# Fitting an antibody to a DUF1922 surface, swap by swap

This site on a DUF1922 domain-containing protein from Thermoprotei poses a mixed chemical problem. Its helices set leucines and alanines among charged side chains, while nearby loops expose aromatic rings and polar backbone. A binder has to cover the nonpolar patches without stranding polar groups away from water.

Target sequence: MVSYKIVRCPFCRGILAVKVGQKTKTCTYCGKRIKVSSLKALALAKDSKEAGLMVRFLKAKEAGLAHELYRSEKLKDRAQRI

Starting antibody Fv: VH: QVQLVQSGAEVKKPGASVKVSCKASGYTFTDADAHWVRQAPGQGLEWMGRILEDLNIIKYAPRLQDRVTMTRDTSTSTVYMELSSLRSEDTAVYYCARSSNGSSQYWGQGTTVTVSS VL: DVVMTQSPLSLPVTLGQPASISCKSSQSLVNSFGDNTLNWFQQRPGQSPRRLIYWATNRSSGVPDRFSGSGSGTDFTLKISRVEAEDVGVYYCMQTHEGLGTFGQGTRLEIK

Here is the predicted structure of the unmutated complex.
């Protein structure tokens, strides 16, 4: 069962988690209101803890540092499944 | 209002080390991407390295990797850059730049480091 | 190692006229998301640098819309549609592909 999706803000391109079924969310980075239903998911997560880990992993991957995450114990198993 | 305040100017002899701090105020940067950039007099910008702060993941410029150390202290919202075995060509203004996501980036005021015999 | 090449290195411009700065990389800057990992910075005389454009085309917060970025892969352009006196300074491109950063040499923009 999936409770969260990870999306990119269309205004500032920040990566954030939203609940599945949520229509809008205020971006925690730029403050603009996002229409979530029209956004493509970068990833899915079963709960808020997994969503937080996925946001951090995707930020590292975007920075070209995903391989460094294999040295971090808190993201090790998640990174290997992607 | 977010501000990045760097430590003060330093004068060093060749072979010494310098440690520059960059403290954020007005915002907590626990998930920031911090970069260190230097500029020798009359020269362009040189990238030195970065910290992805919430995971403490660090990359150094290959040219500097044997002499540079970057660290962070999340409790004070401060990042540090230490450069060892200083040479005269290390004379520069050292900048920190920190962002929490793609849209906003902040720069410190710069720290002048002078290496002279 | 990624080499970043800017042109021109010196750019005298008449007030109110457009300006264009080129940046070329020795390898593609496209990441696994399909985004171009190329940024543009401005440094005014006596000031810290500031980021103008991130990821080739996105203006940073507070940057006027007369600044625009374009290009993909290895070839990128920063354009200023109408140069103002406050635009005097040095402009840098910077790549961050695969976690390492590299600046171009800089382009000095001056009012003639």
């Amino acid at each position: 069962m999936v409770s969260y999706k990870i999306v990119r803000c269309p205004f500032c391109r920040g990566i954030l988690a939203v609940k599945v079924g949520q229509k809008t969310k205020t971006c925690t980075y730029c403050g603009k209101r996002i229409k979530v239903s029209s956004l493509k998911a970068l990833a899915l997560a079963k709960d808020s803890k997994e969503a937080g880990l996925m946001v951090r992993f995707l930020k590292a991957k975007e920075a070209g540092l995903a391989h460094e995450l294999y040295r971090s114990e808190k993201l090790k198993d998640r990174a290997q499944r992607i | 209002q977010v501000q990045l305040v760097q430590s003060g100017a330093e004068v060093k002899k060749p072979g010494a080390s310098v440690k520059v701090s960059c403290k954020a105020s007005g915002y907590t940067f626990t998930d920031a991407d911090a970069h260190w950039v230097r500029q020798a007099p009359g020269q362009g910008l040189e990238w030195m390295g970065r910290i992805l702060e919430d995971l403490n993941i660090i990359k150094y410029a290959p040219r500097l990797q044997d002499r540079v150390t970057m660290t962070r202290d999340t409790s004070t919202s401060t990042v540090y850059m230490e450069l060892s075995s200083l040479r005269s060509e290390d004379t520069a203004v050292y900048y920190c730049a920190r962002s929490s996501n793609g849209s906003s980036q902040y720069w410190g005021q710069g720290t002048t480091v002078t290496v002279s015999s | 190692d990624v080499v970043m090449t800017q042109s021109p290195l010196s750019l005298p411009v008449t007030l109110g006229q457009p300006a264009s700065i080129s940046c070329k990389s020795s390898q593609s800057l496209v990441n696994s998301f399909g985004d171009n990992t190329l940024n543009w910075f401005q440094q005014r005389p006596g000031q810290s640098p500031r980021r103008l454009i991130y990821w080739a085309t996105n203006r940073s917060s507070g940057v006027p819309d007369r600044f625009s970025g374009s290009g993909s892969g290895t070839d990128f352009t920063l354009k200023i549609s109408r140069v103002e006196a406050e635009d005097v300074g040095v402009y840098y491109c910077m790549q961050t592909h695969e976690g390492l950063g590299t600046f171009g040499q800089g382009t000095r923009l001056e009012i003639k």

Nothing here comes from an assay: all structures and effects on binding are a model's predictions. Numbering runs sequentially along each chain, with no antibody scheme applied. Binder residues are marked VH (heavy) or VL (light), and unmarked residues are the target's.

At the start, CDR-H2 lies against the target's helices, CDR-H3 reaches G14 and Y29, and VL spans the region from C12 and R13 to E62 and A63. Each trial modifies the current lead, initially this starting design, and is compared with it.

## Trial 1: VH K59L

The VH K59L variant's engagement with the target likely fades. The lysine, in CDR-H2, rests against L65 and forms a salt bridge with E68. Leucine offers hydrocarbon but no charge, so losing the bridge is a plausible cause, although the variant cannot be placed reliably. The lysine stays.

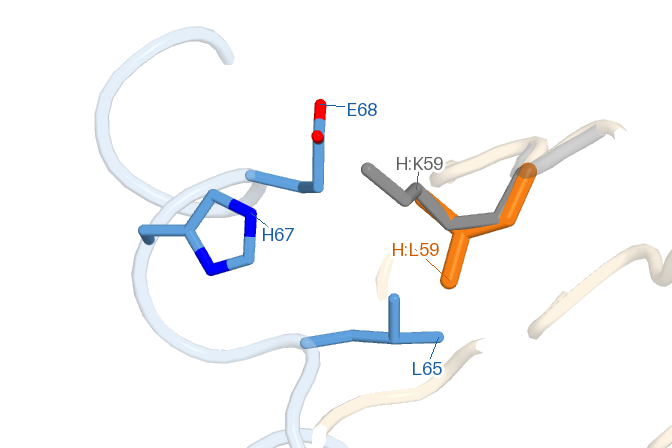
VH K59L, laid onto the earlier design's pose, with the old side chain gray, the new one orange, and target L65, H67 and E68 blue. Only one of the repeated predictions is pictured each time, with dashes for its possible hydrogen bonds; the text counts only contacts that most of the models share.

## Trial 2: VH L55V

When VH L55V is modeled, the complex is essentially unaffected. This CDR-H2 leucine touches R56, L69 and L75. The shorter valine no longer reaches L75, and VH R50 slips off L65. The remaining packing apparently suffices, but the swap is not kept.

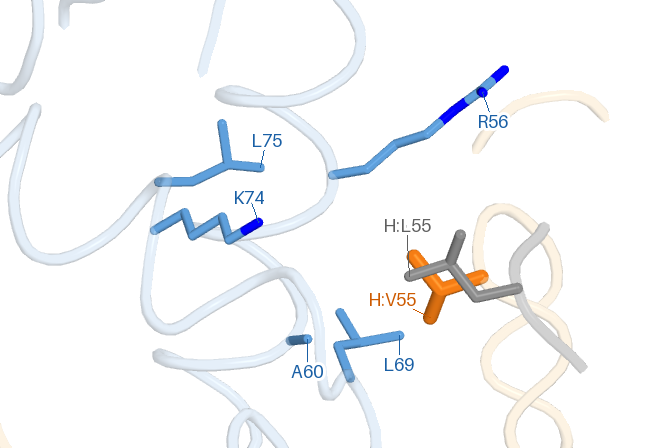
VH L55V beside target R56, A60, L69 and L75.

## Trial 3: VL G99T

With VL G99T, binding is expected to fall sharply relative to the current lead. The CDR-L3 glycine makes a main-chain hydrogen bond with the backbone of A63. Such a close approach may leave no room for a side chain, or may need a backbone shape that favors glycine. No dependable structure of the variant emerges to settle this, and glycine remains.

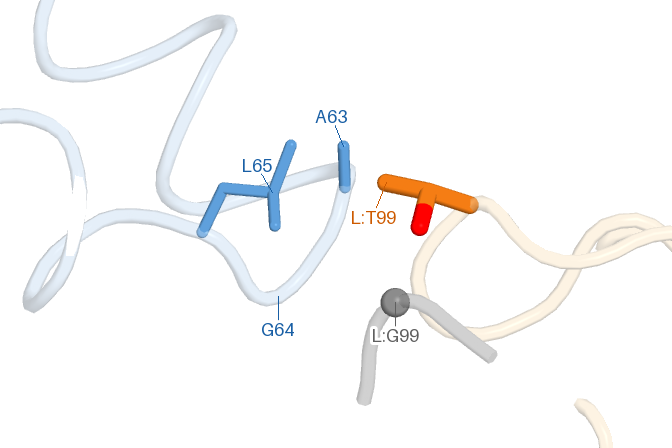
VL G99T near target A63, G64 and L65.

## Trial 4: VH R50W/VL N58Y

Predicted affinity following VH R50W/VL N58Y decreases. In the current lead, VH R50 of CDR-H2 leans on L65, and VL N58 of CDR-L2 on R13. Both become bulky aromatics, but their placement is uncertain and this trial alone cannot divide the blame. The pair is set aside.

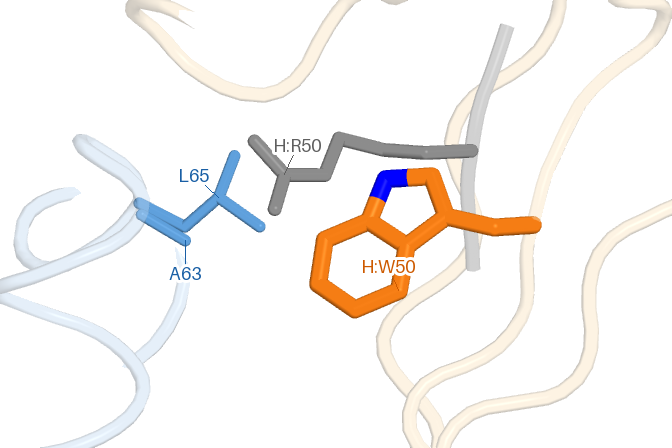
VH R50W with target A63 and L65.

## Trial 5: VH D31E

The VH D31E variant shows about the same predicted binding. Either acid at this CDR-H1 position pairs with target K59, and the longer glutamate also reaches Y29. Contacts shuffle across CDR-H2, where VH D54 gains a bridge to target K59 but stops packing against R56. The gains and losses seem to cancel, and aspartate is retained.

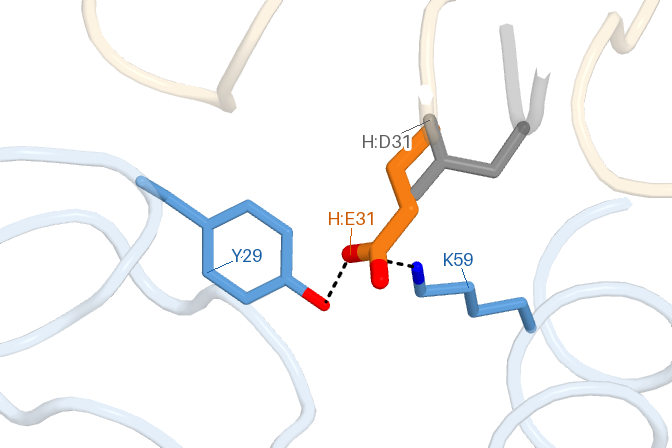
VH D31E alongside target Y29 and K59.

## Trial 6: VL N58Y

With VL N58Y alone, engagement with the target likely intensifies. Where asparagine meets only R13, tyrosine spreads over F11, C12 and R13, its broad ring presumably covering this stretch more fully. The result also points to VH R50W as the liability in trial 4. VL N58Y enters the current lead.

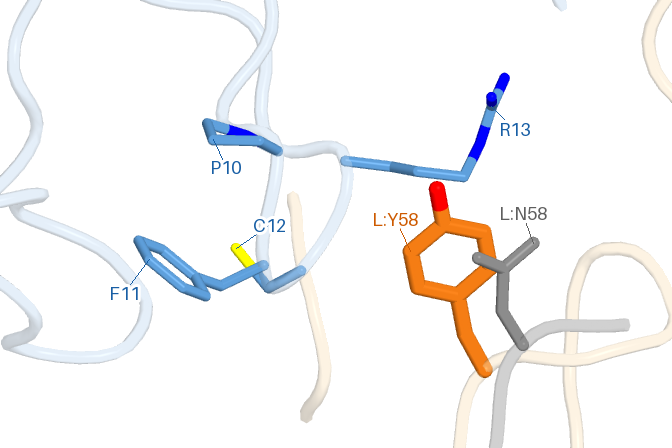
VL N58Y beside target P10, F11, C12 and R13.

## Trial 7: VH K59F/VL W55D

Modeling VH K59F/VL W55D strongly destabilizes the complex. One swap removes the lysine paired with E68. The other replaces a CDR-L2 tryptophan lying across R13 and E62 with a small acid that E62 might repel. Either could be costly, and the variant's geometry is too uncertain to say more. Neither is kept.

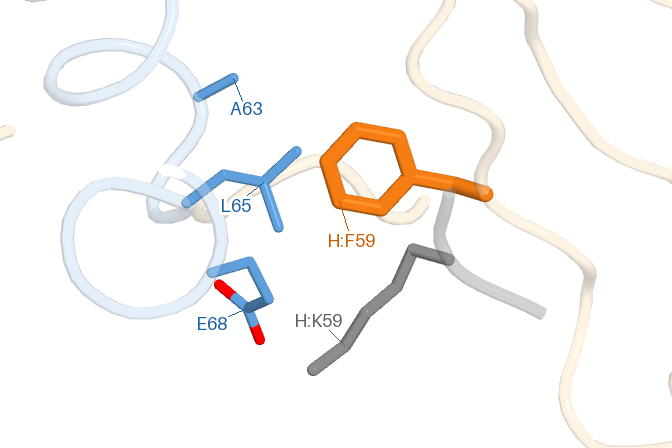
VH K59F near target A63, L65 and E68.

## Trial 8: VH G102D

Once VH G102D is introduced, binding is expected to drop far below that of the current lead. This CDR-H3 glycine only grazes C12, G14 and Y29. Aspartate puts a negative charge near E62, while neighboring VH N101 loses its contact with G14 and its hydrogen bond to the I15 backbone. Repulsion and a disturbed loop probably combine, and the swap is dropped.

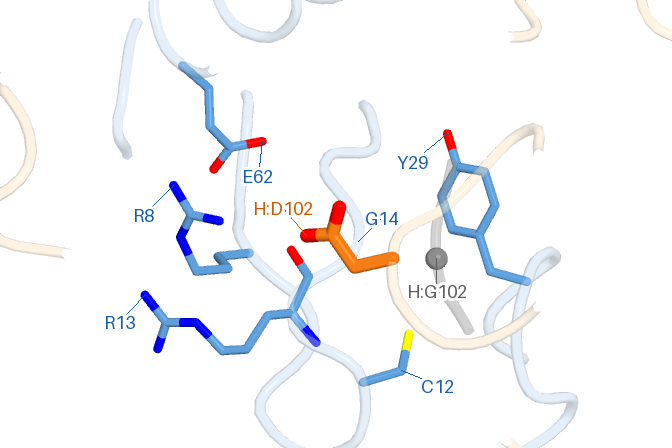
VH G102D among target C12, R13, G14, Y29 and E62.

## Trial 9: VH N101A/VL E98R

Computed affinity after VH N101A/VL E98R decreases. In CDR-H3, VH N101 sits against target G14, Y29 and K59, hydrogen bonding to Y29 and the I15 backbone. Alanine keeps only the packing with Y29. VL position 98, in CDR-L3, skims the target with either side chain, so the lost asparagine is the likelier cause, though it is not isolated. The current lead stands.

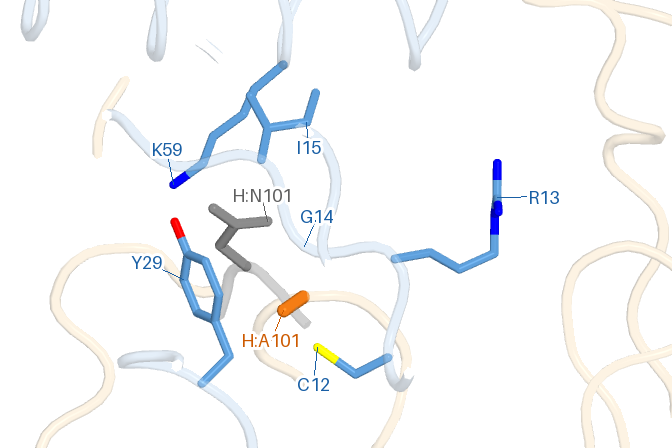
VH N101A with target G14, I15, Y29 and K59.

## Trial 10: VL G99K

The VL G99K variant shows much poorer predicted binding. Again the glycine bonded to A63 is replaced, and again no trustworthy arrangement results. Long, charged lysine and short, branched threonine both fare badly, suggesting that the trouble lies in having a side chain at all. Glycine stays.

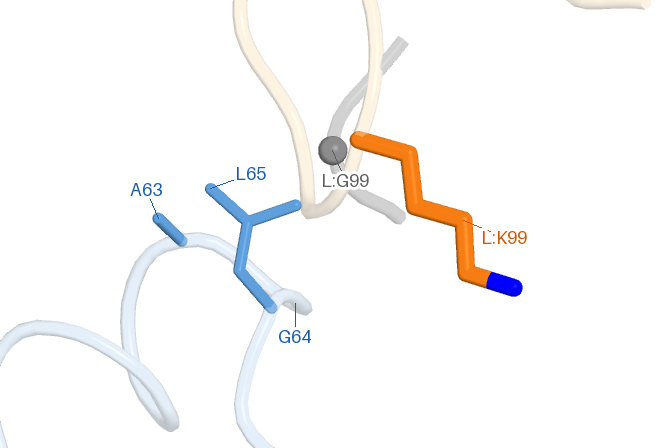
VL G99K beside target A63, G64 and L65.

## Trial 11: VH N101S/VH S104R

The VH N101S/VH S104R variant's engagement likely weakens. Serine at VH 101 still touches Y29 but, despite its hydroxyl, reproduces none of asparagine's hydrogen bonds. Farther along CDR-H3, VH S104 has no lasting contact, and arginine merely brushes Y29. The pair is discarded. Together with trial 9, it hints that the amide's reach and geometry matter.

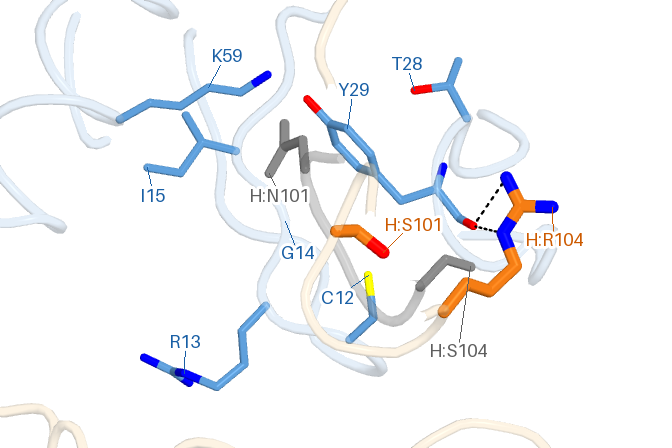
VH N101S/VH S104R near target G14, I15, T28, Y29 and K59.

## Trial 12: VH D54T/VL F33D

When VH D54T/VL F33D is modeled, the complex is destabilized. In CDR-H2, threonine gives up aspartate's salt bridge and most of its contact with R56. In CDR-L1, a ring touching R8, L58, K61 and E62 becomes an acid paired with K61, and VL N31 loses its hydrogen bond to the E62 backbone. The new bridge seemingly cannot repay these combined losses, and neither swap is adopted.

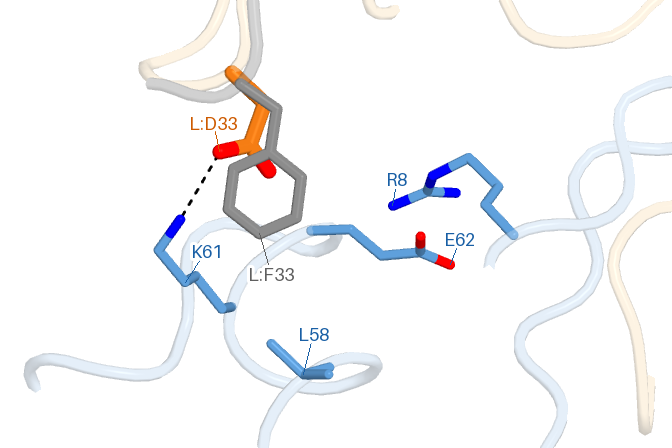
VL F33D with target R8, L58, K61 and E62.

## Trial 13: VL F33Y

With VL F33Y, binding is expected to increase over the current lead. Tyrosine keeps a ring against K61 and E62, yet the contacts with R8 and L58 disappear, as does the bond from VL N31 to E62. The contacts do not explain the gain. VL F33Y joins VL N58Y in the current lead.

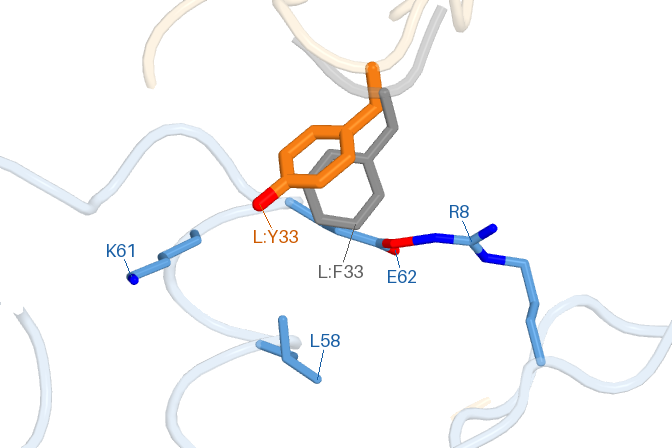
VL F33Y with target R8, L58, K61 and E62.

## Trial 14: VH S100R

Predicted affinity following VH S100R is roughly maintained. The CDR-H3 serine has no consistent target partner, whereas arginine reaches Y29, and VH N101 picks up packing with I15. The cost of ordering a long, flexible side chain may offset the added contact. The swap is not carried forward.

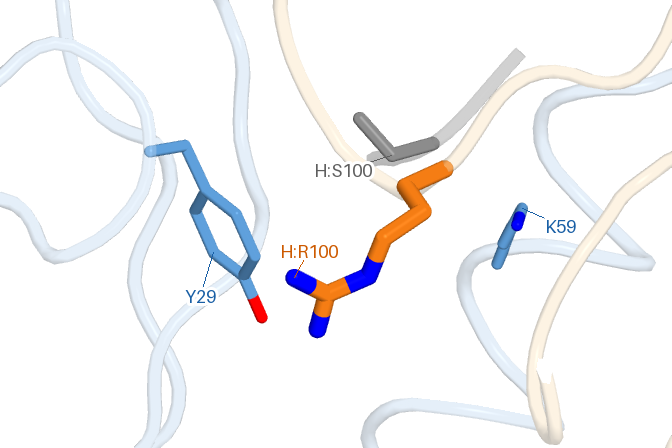
VH S100R beside target Y29 and K59.

## Trial 15: VH D54A/VH S100D

The VH D54A/VH S100D variant shows better predicted binding. Alanine forfeits the salt bridge with R56 but still rests against it. The new aspartate meets Y29, VH N101 gains a hydrogen bond to target K59, and VL N31 recovers its bond to the E62 backbone.

Since arginine at VH 100 also reaches Y29 without benefit, that contact alone seems an unlikely explanation. The added hydrogen bonds may help, but neither swap can be credited separately. Both enter the current lead.

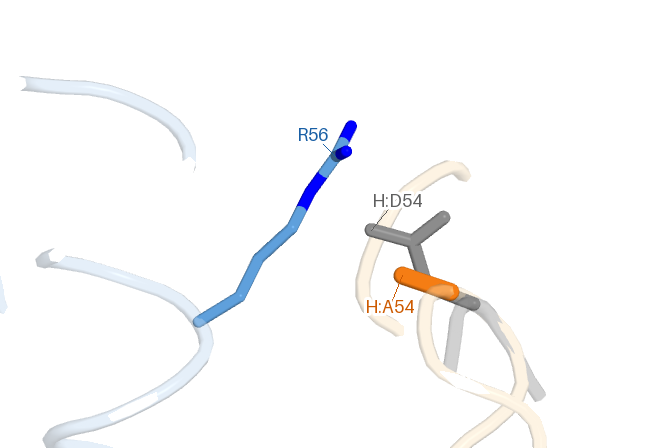
VH D54A next to target R56.

## Trial 16: VH G102P

Modeling VH G102P leaves the complex about as stable as before. Proline turns glycine's glancing contacts into packing against R13. Hydrogen bonds appear from VH R50 to A63 and from VH D100 to target K59, while VH D31 and VH N101 lose theirs. This apparently even trade suggests that trial 8 suffers more from charge than from losing glycine. Proline is not adopted.

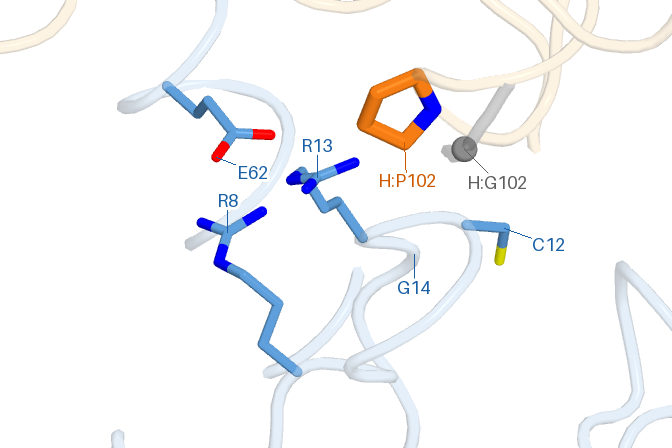
VH G102P, with the old binder laid onto the new pose, near target R8, C12, R13, G14 and E62.

## The resulting design: VH D54A/VH S100D/VL F33Y/VL N58Y

The design from trial 15 ranks best overall. It is predicted to bind far better than the start, and its interface is modeled with confidence.

Final sequence: VH: QVQLVQSGAEVKKPGASVKVSCKASGYTFTDADAHWVRQAPGQGLEWMGRILEALNIIKYAPRLQDRVTMTRDTSTSTVYMELSSLRSEDTAVYYCARSDNGSSQYWGQGTTVTVSS VL: DVVMTQSPLSLPVTLGQPASISCKSSQSLVNSYGDNTLNWFQQRPGQSPRRLIYWATYRSSGVPDRFSGSGSGTDFTLKISRVEAEDVGVYYCMQTHEGLGTFGQGTRLEIK

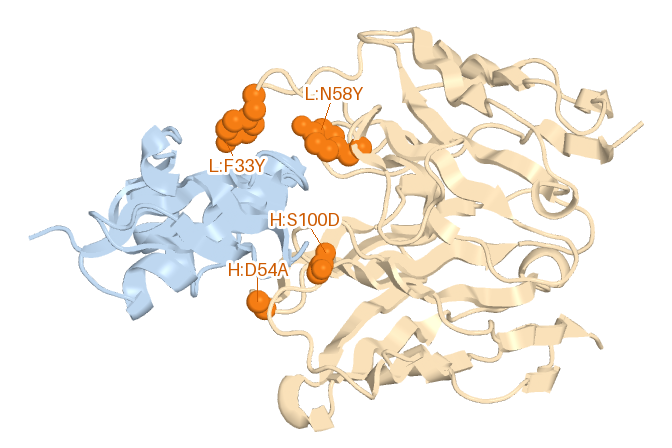
The whole final complex, with the target pale blue, the binder pale orange, and side chains that differ from the start as orange spheres.

## What this target wants from a binder

On VL, the predictions favor aromatic rings: VL Y58 over F11 and R13, and tyrosine ahead of phenylalanine at VL 33, against K61 and E62. VL W55 covers R13 and E62, though its importance is inferred from a paired swap. Glycine is strongly preferred at VL 99, where the backbone meets A63. VL D35 pairs with R13 and VL Y54 bonds to the C12 backbone, but neither is varied.

Along the helices, the predictions favor nonpolar packing from VH L52, VH L55 and VH I57, with the positive VH K59 facing E68. VH 55 tolerates valine, and VH 54 can do without its salt bridge, at least as alanine alongside VH D100. In CDR-H3, they favor asparagine at VH 101 for hydrogen bonding near target Y29 and K59, followed by glycine or proline.

The swaps to avoid, by these predictions, are threonine or lysine at VL 99, an acid at VH 102 near E62, and a hydrophobic replacement for VH K59. With less certainty, they also argue against tryptophan at VH 50, shortening VH N101, and trading the rings at VL 33 or VL 55 for aspartate.